A binder for this site on the flagellar protein FliJ from Lawsonia intracellularis faced a mixed chemical problem. The surface was mostly helical, with the nonpolar side chains of leucines, a phenylalanine and a tryptophan set among glutamates, an aspartate and basic residues. Greasy and charged groups had to be accommodated side by side.

The target sequence was: MAAFRFSLQQVLDYREQLSEQARVELAKVTAAVISEERKVKELQEAIHTQETNLRALDLNNIGERWLLENFIKGLQEDLRISLAQLQTLQNALKEAQGKVAQLAKEHKVLEKLKSKQAERHAKSERQKEQQNYDETASIRFNSKTF

The starting design, a 68-residue minibinder with three helices, was: MMRYYRKRVDELPEVSEELLRAFRDFARADEEVQRQRRRGDLSIEAIREANKAFEAFLRAYRRAKRKQ

Predicted structure:
């Protein structure tokens, strides 16, 4: 009985390597998204705090209003930059998720093909075995002497 | 953030050692934020430290203004 050998095993192995690399990349991008989301949240909270302080100030506190207004401007610029980075990372996350999904589909197709080839091989080997038994029995029957 | 303060220095209250110290601490924390941003590795800890230093500076400013 000859051992089964899948003709596309090298392709299957390579695809599994690609799938693992895609899953690692997905994890890296996911962590980057979470980290940037935390920075965005921290900046938004700081802005909210200082805007609340600014609204509570007496209008005659010109110097203190100037200090708060300029600090808020700085926070707003930092937030703008962080929001742009977050959008970039969210797009990268979508791409990483898509790549993992596509490679999983391609792997499943190859596993199906491997299963079909293994089934055909097993069927062929059973048919060869049956023929050998029939020929052997026929030879022994016909070789009887008398 | 320090990039916005140069135009209005004449609106600061009379300088005290406390106010000057608090201003320097805020400037140092802000410089670290800007350095990390230029490198592309801005951390949440740097953001928090600059916010904390600004709050301390604002408190010192209020104390100095009440003494005028």
């Amino acid at each position: 009985m000859a051992a089964f050998r899948f003709s596309l095993q090298q392709v299957l192995d390579y695809r599994e390597q690609l799938s693992e690399q895609a899953r690692v990349e997905l994890a890296k991008v996911t962590a980057a998204v979470i980290s940037e989301e935390r920075k965005v949240k921290e900046l938004q909270e700081a802005i909210h705090t200082q805007e609340t302080n600014l609204r509570a100030l007496d209008l005659n506190n010109i110097g203190e209003r100037w200090l708060l207004e300029n600090f808020i401007k700085g926070l707003q610029e930092d937030l703008r930059i962080s929001l742009a980075q977050l959008q970039t990372l969210q797009n990268a996350l979508k791409e990483a998720q898509g790549k993992v999904a596509q490679l999983a589909k391609e792997h499943k197709v190859l596993e199906k093909l491997k299963s079909k080839q293994a089934e055909r091989h097993a069927k062929s080997e059973r048919q060869k075995e049956q023929q050998n038994y029939d020929e052997t029995a026929s030879i022994r029957f016909n070789s009887k002497t008398f | 953030m320090m990039r916005y303060y140069r135009k209005r220095v004449d609106e600061l209250p009379e300088v005290s050692e406390e106010l000057l110290r608090a201003f320097r601490d805020f400037a140092r924390a802000d410089e670290e934020v800007q350095r990390q941003r230029r490198r592309g590795d801005l951390s949440i800890e740097a953001i928090r430290e600059a916010n904390k230093a600004f709050e301390a500076f604002l408190r010192a400013y209020r104390r100095a203004k009440r003494k005028q």

All structures and binding outcomes described here were computed predictions, and none was measured. Each mutant was made from the best design up to that point, the working design, and compared with it.

The first mutant combined F54Y and F57Q in the binder's third helix, and it ranked far lower. F54 had rested against target Q50, L68 and F71, and F57 against target L67. No reliable pose emerged for the mutant. Both replacements brought polar groups to a largely nonpolar patch, a plausible cost, although their effects could not be separated.

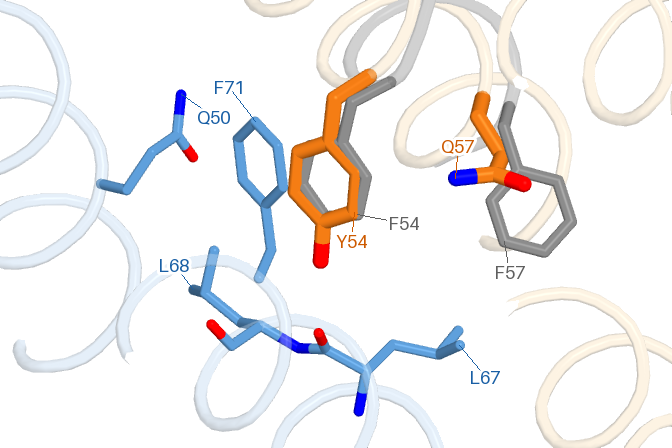
F54Y and F57Q near target Q50, L67, L68 and F71, with old side chains gray, new ones orange and target residues blue. Dashes in these pictures mark polar contacts in a single prediction; the text goes by what most predictions agree on, which may be fewer bonds.

N51V, also in the third helix, ranked far higher. The asparagine had only grazed target A46, F71 and L75, whereas valine packed against F71. A compact hydrocarbon probably suited that aromatic ring better than an amide, which is costly to strip of water without a hydrogen-bond partner. This mutant became the working design.

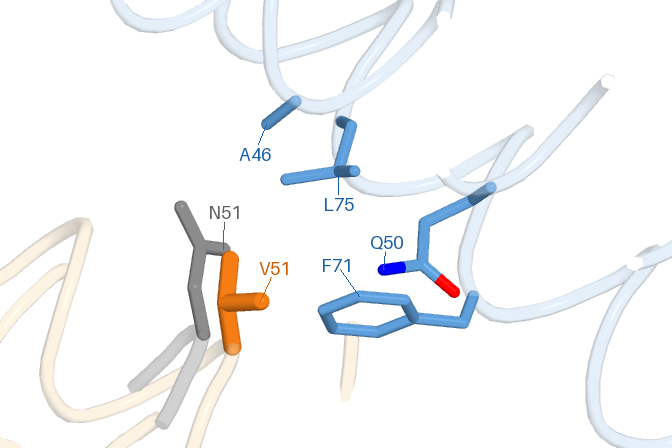
N51V with target A46, Q50, F71 and L75.

Together, R8K in the first helix and R37E in the second ranked higher. Lysine kept the arginine's contact with target W66. R37 had lain against target I81 and hydrogen-bonded to target S82, while E37 sat against target D78, an unpromising meeting of like charges. Meanwhile binder R3 gained a salt bridge to D78, which may have compensated. Neither replacement could be credited alone, and both were carried forward.

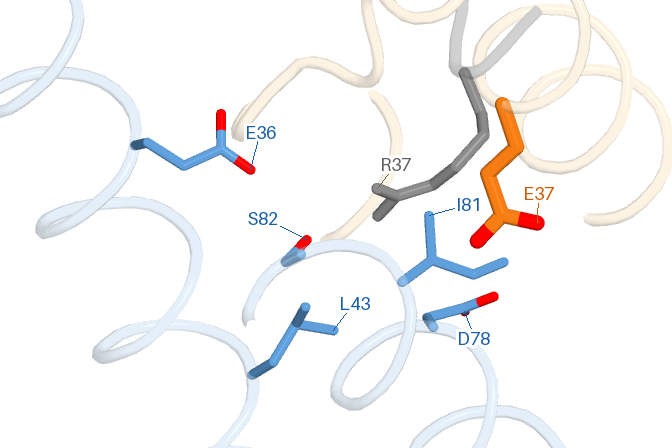
R37E with target E36, L43, D78, I81 and S82.

With I44Q, near the start of the third helix, the design ranked far lower. Isoleucine had packed against target R38, K39 and E42, and glutamine kept the first two but lost E42. These charged residues have hydrocarbon stems, which a branched nonpolar side chain presumably covered better than a flexible polar one.

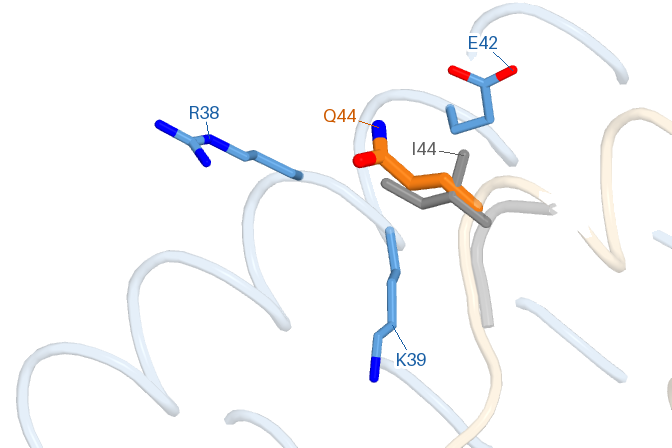
I44Q with target R38, K39 and E42.

The mutant carrying F26G and R62N ranked far lower and could not be placed with confidence. Glycine removed a second-helix ring that had met target F71, and it may also have loosened that helix. Asparagine gave up the charge and reach with which R62 had formed a salt bridge to target E64. Either loss could have mattered.

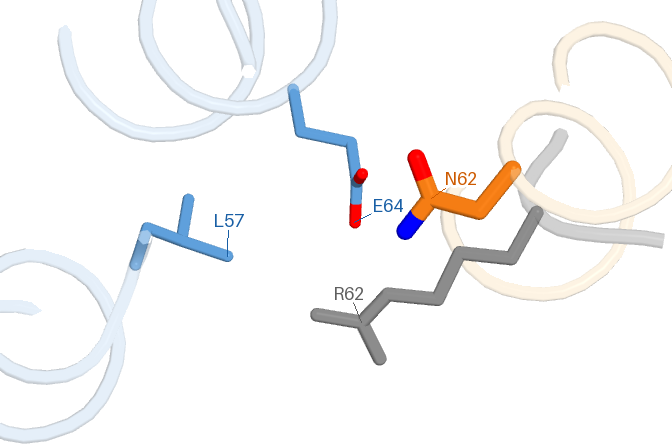
R62N near target L57 and E64, with the mutant laid onto the earlier pose.

A50S and E55Y, both in the third helix, ranked lower as a pair. Serine, like alanine, only brushed target F71. Tyrosine retained the glutamate's hydrogen bond to target Q50 and added packing there, but binder L58 lost contact with target L68. That loss of nonpolar contact may have outweighed the gain.

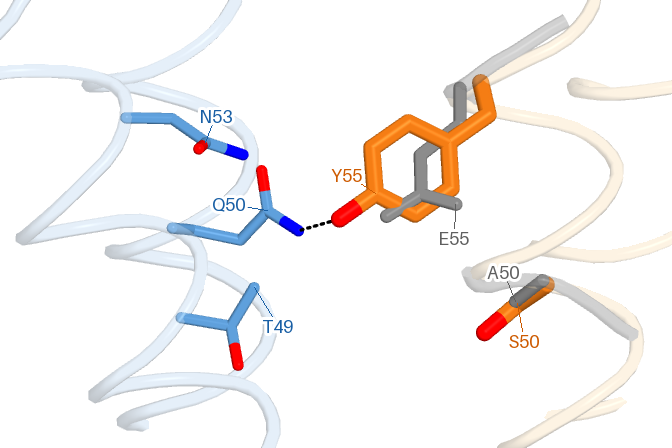
E55Y and A50S, shown with target T49, Q50 and N53.

Combining F26Y with L58A gave a mutant that ranked lower. Tyrosine still met target F71, but alanine scarcely reached target E64 and left target L68, both of which the leucine had covered. The shortened side chain was the more visible explanation, though a penalty from the new hydroxyl remained possible.

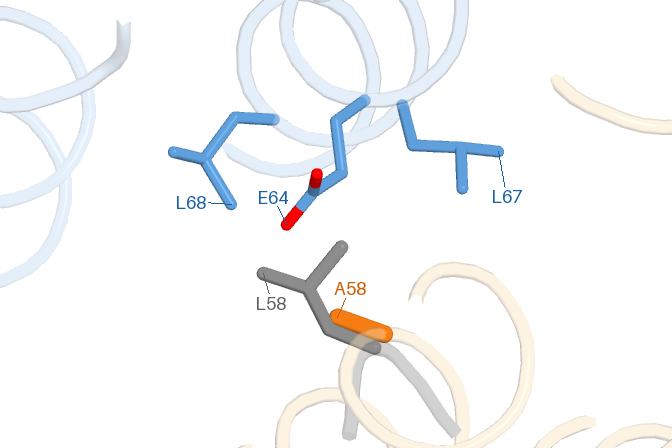
L58A with target E64, L67 and L68.

F54Y on its own ranked far lower. In the working design, F54 lay against target L67, L68 and F71, and with tyrosine there was no dependable pose. One added hydroxyl was therefore enough to upset the prediction, probably because this nonpolar cluster offered it neither room nor a partner.

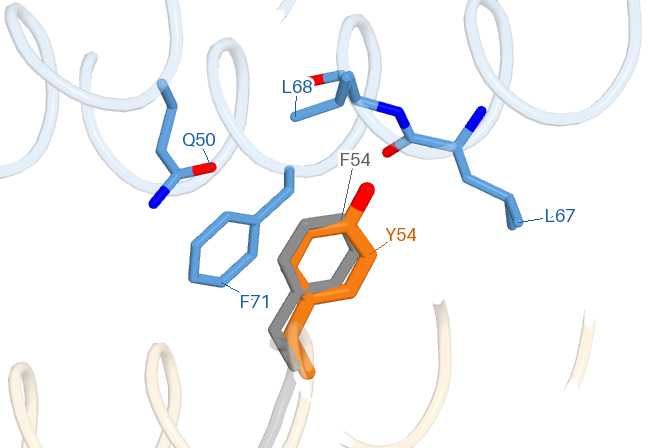
F54Y near target Q50, L67, L68 and F71, with the mutant laid onto the earlier pose.

When R3K was paired with F54L, the result ranked far lower, again without a convincing pose. R3, in the first helix, had packed on target G74, hydrogen-bonded to its backbone and formed a salt bridge with target D78. Lysine preserved the charge but not the guanidinium group. Leucine kept position 54 nonpolar, yet may have filled the space among target L67, L68 and F71 less well than a flat ring. The pairing left the cause open.

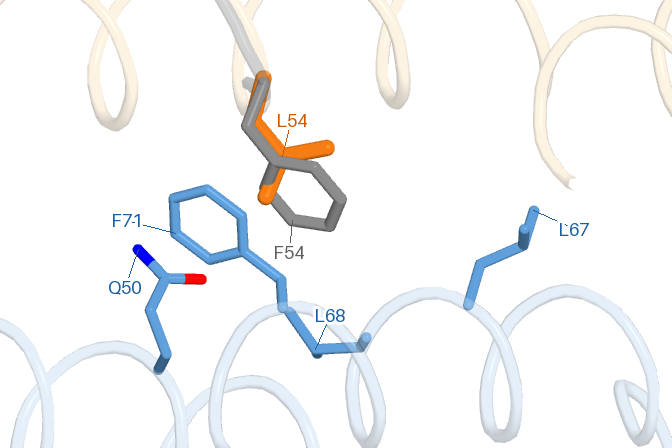
F54L with target Q50, L67, L68 and F71.

The first-helix replacement Y5V ranked far lower. Tyrosine had spread across target W66, L67 and N70 and hydrogen-bonded to the backbone of L67 and F71, while valine made only glancing contact with L67. Binder K8 and I47 picked up contacts elsewhere, evidently too little to make up for it. Position 5 seemed to need a large side chain to span this stretch of helix.

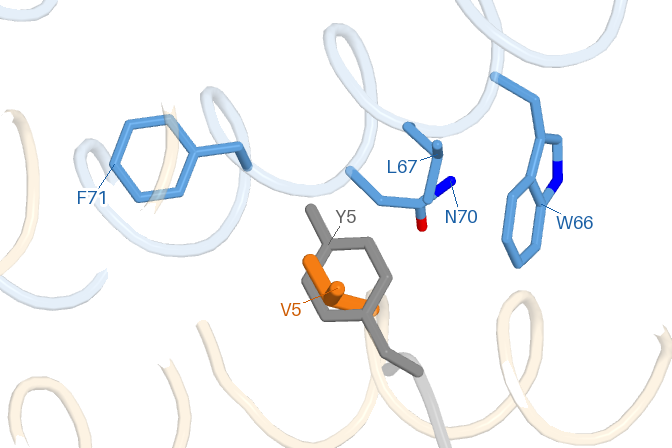
Y5V with target W66, L67, N70 and F71.

A mutant with Y4F, V33I, E37K and F57W ranked lower. Some changes looked attractive: K37 replaced the like-charge encounter at target D78 with a salt bridge, and W57 still covered target L67. I33, like valine, hardly touched D78. However, F4 kept target N70 while trading K73 and G74 for W66, binder R3 lost its own bridge to D78, and binder Y5 lost its W66 contact and its hydrogen bond to L67. The new salt bridge may simply have displaced the old one, at a time when the first helix was losing other contacts.

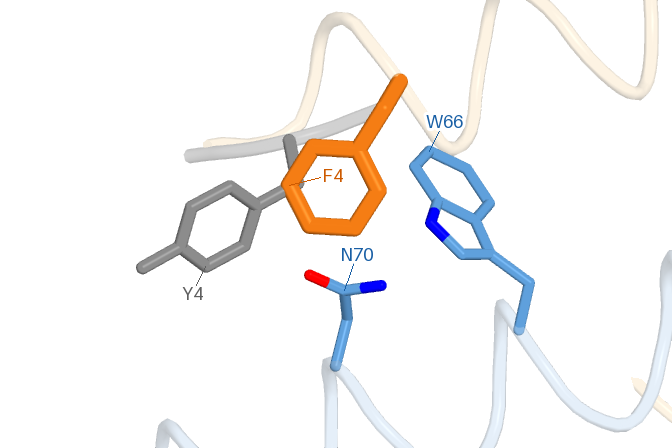
Y4F near target W66 and N70, with the old binder laid onto the new pose.

Y5I, F26G, L42E and V51K, introduced together, ranked far lower and yielded no trustworthy complex. The binder lost its rings at positions 5 and 26, and a charge replaced the valine that had packed on target F71. Loop residue L42 had hydrogen-bonded to target K39 through its backbone, which glutamate could in principle also do. The combined disruption around F71 was a likely cause.

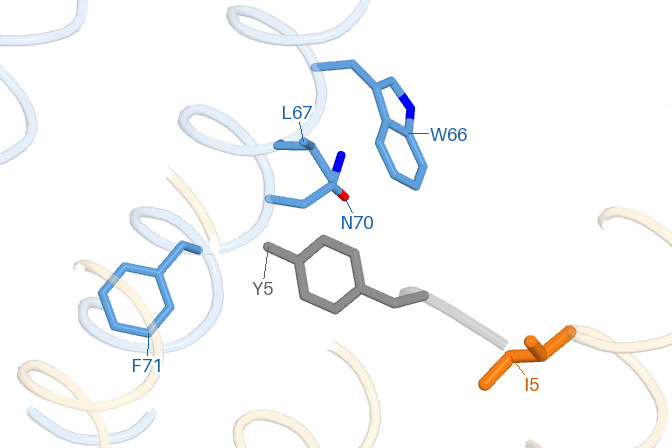
Y5I near target W66, L67, N70 and F71, with the mutant laid onto the earlier pose.

The set Y5F, E37R, I44P and V51Q ranked far lower, and its placement was uncertain. Phenylalanine removed the hydroxyl at position 5, and arginine restored a positive charge near target D78. Proline altered the backbone where I44 had met target R38, K39 and E42, and glutamine put an amide back beside target F71. The earlier single replacements made positions 44 and 51 reasonable suspects.

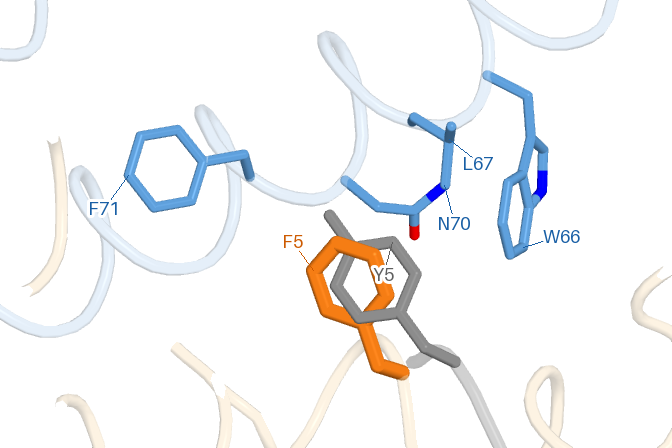
Y5F with target W66, L67, N70 and F71.

With R3Q, V33S, A50K and K65H, the mutant ranked higher. Where alanine had merely skimmed target F71, K50 packed against the ring and formed a salt bridge with target D78. Lysine's long hydrocarbon stem and charged tip appeared well matched to these neighbors, and it took over as D78's partner while Q3 made no persistent target contact. Nor did S33 or H65, whose predecessors had been marginal. Binder Y4 shifted from target N70 and K73 to W66, which binder Y5 left, while binder K8 and E37 gained target L67 and I81, respectively. A50K was the most plausible contributor but was never tested alone, and all four replacements entered the working design.

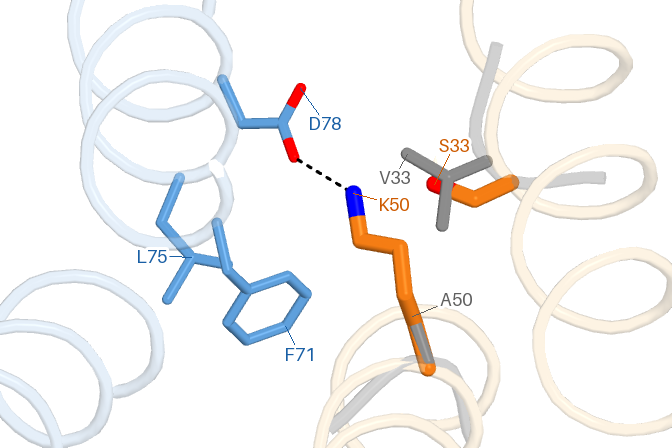
A50K and V33S with target F71, L75 and D78.

I44V ranked about the same. Valine preserved the packing against target R38, K39 and E42, and binder I47 also reached E42. Set beside the glutamine result, this suggested that branched nonpolar character mattered more than the extra carbon. The working design kept isoleucine.

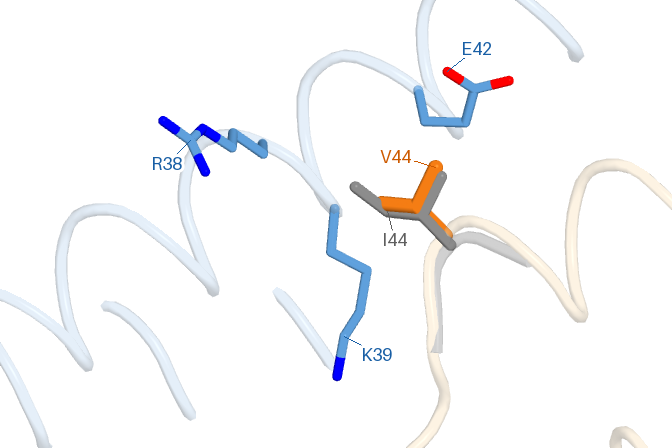
I44V with target R38, K39 and E42.

The ranking was essentially unchanged by Y5F, E18D, E55S and R62K together. F5 still packed on target L67, N70 and F71 without the tyrosine's hydrogen bond, suggesting that the ring supplied most of that position's value. S55 lost the hydrogen bond to target Q50, K62 touched target E64 without a salt bridge, and position 18 stayed clear of the target. New contacts from binder M1 to target G74 and binder Y4 to target N70 may have offset small losses. These replacements were not kept.

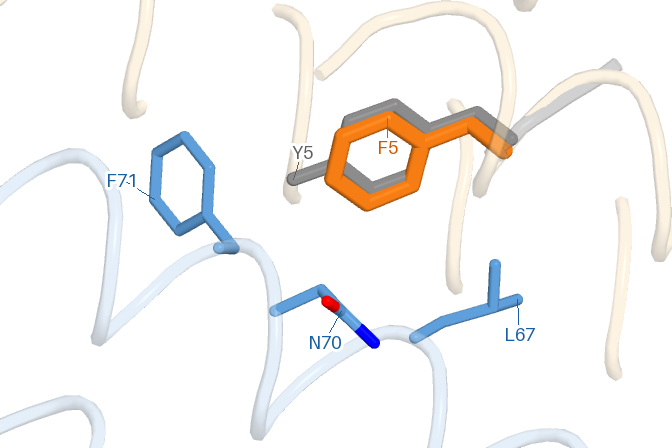
Y5F with target L67, N70 and F71.

D25N with R62K ranked level with the working design, which was retained. Position 25, in the second helix, had no lasting target contact in either form. Lysine again packed against target E64 without the salt bridge, so that ion pair appeared dispensable in this setting.

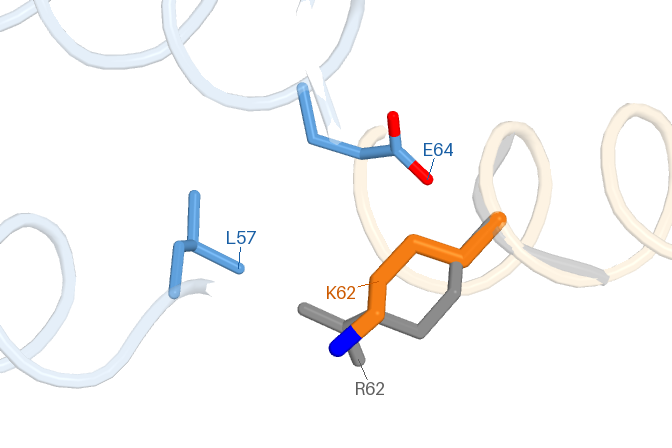
R62K with target L57 and E64.

The best design overall carried R3Q, R8K, V33S, R37E, A50K, N51V and K65H. It ranked far higher than the starting design, and its interface was predicted with confidence.

Its sequence was: MMQYYRKKVDELPEVSEELLRAFRDFARADEESQRQERRGDLSIEAIREKVKAFEAFLRAYRRAHRKQ

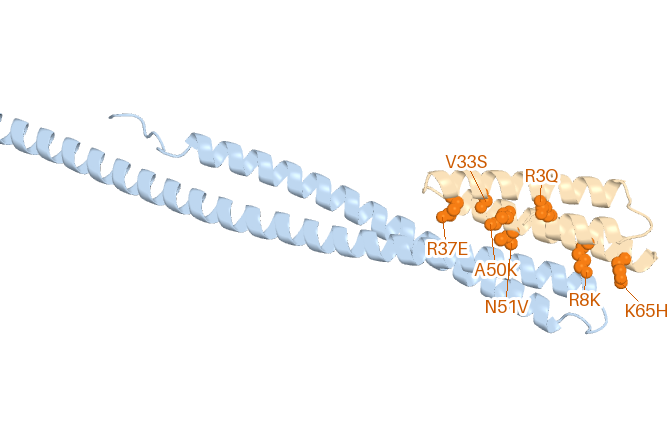
The whole final complex, with the target pale blue, the binder pale orange and side chains differing from the start as orange spheres.

The predictions favored a binder that covered target L67, L68 and F71 with well-fitted nonpolar side chains. The clearest preferences were phenylalanine at binder position 54, valine over asparagine at 51 and an aromatic ring at 5, along with isoleucine or valine at 44 against the stems of target R38, K39 and E42. Evidence from combined replacements, and so less certain, supported keeping F26, F57 and L58 and using lysine at 50 to reach both target F71 and D78. Peripheral polar contacts from binder positions 55 and 62 seemed more forgiving. The predictions argued for avoiding a hydroxyl on the ring at 54, a small side chain at 5 and amides at 44 or 51, and gave no reason to expect that an added salt bridge would make up for lost contacts elsewhere.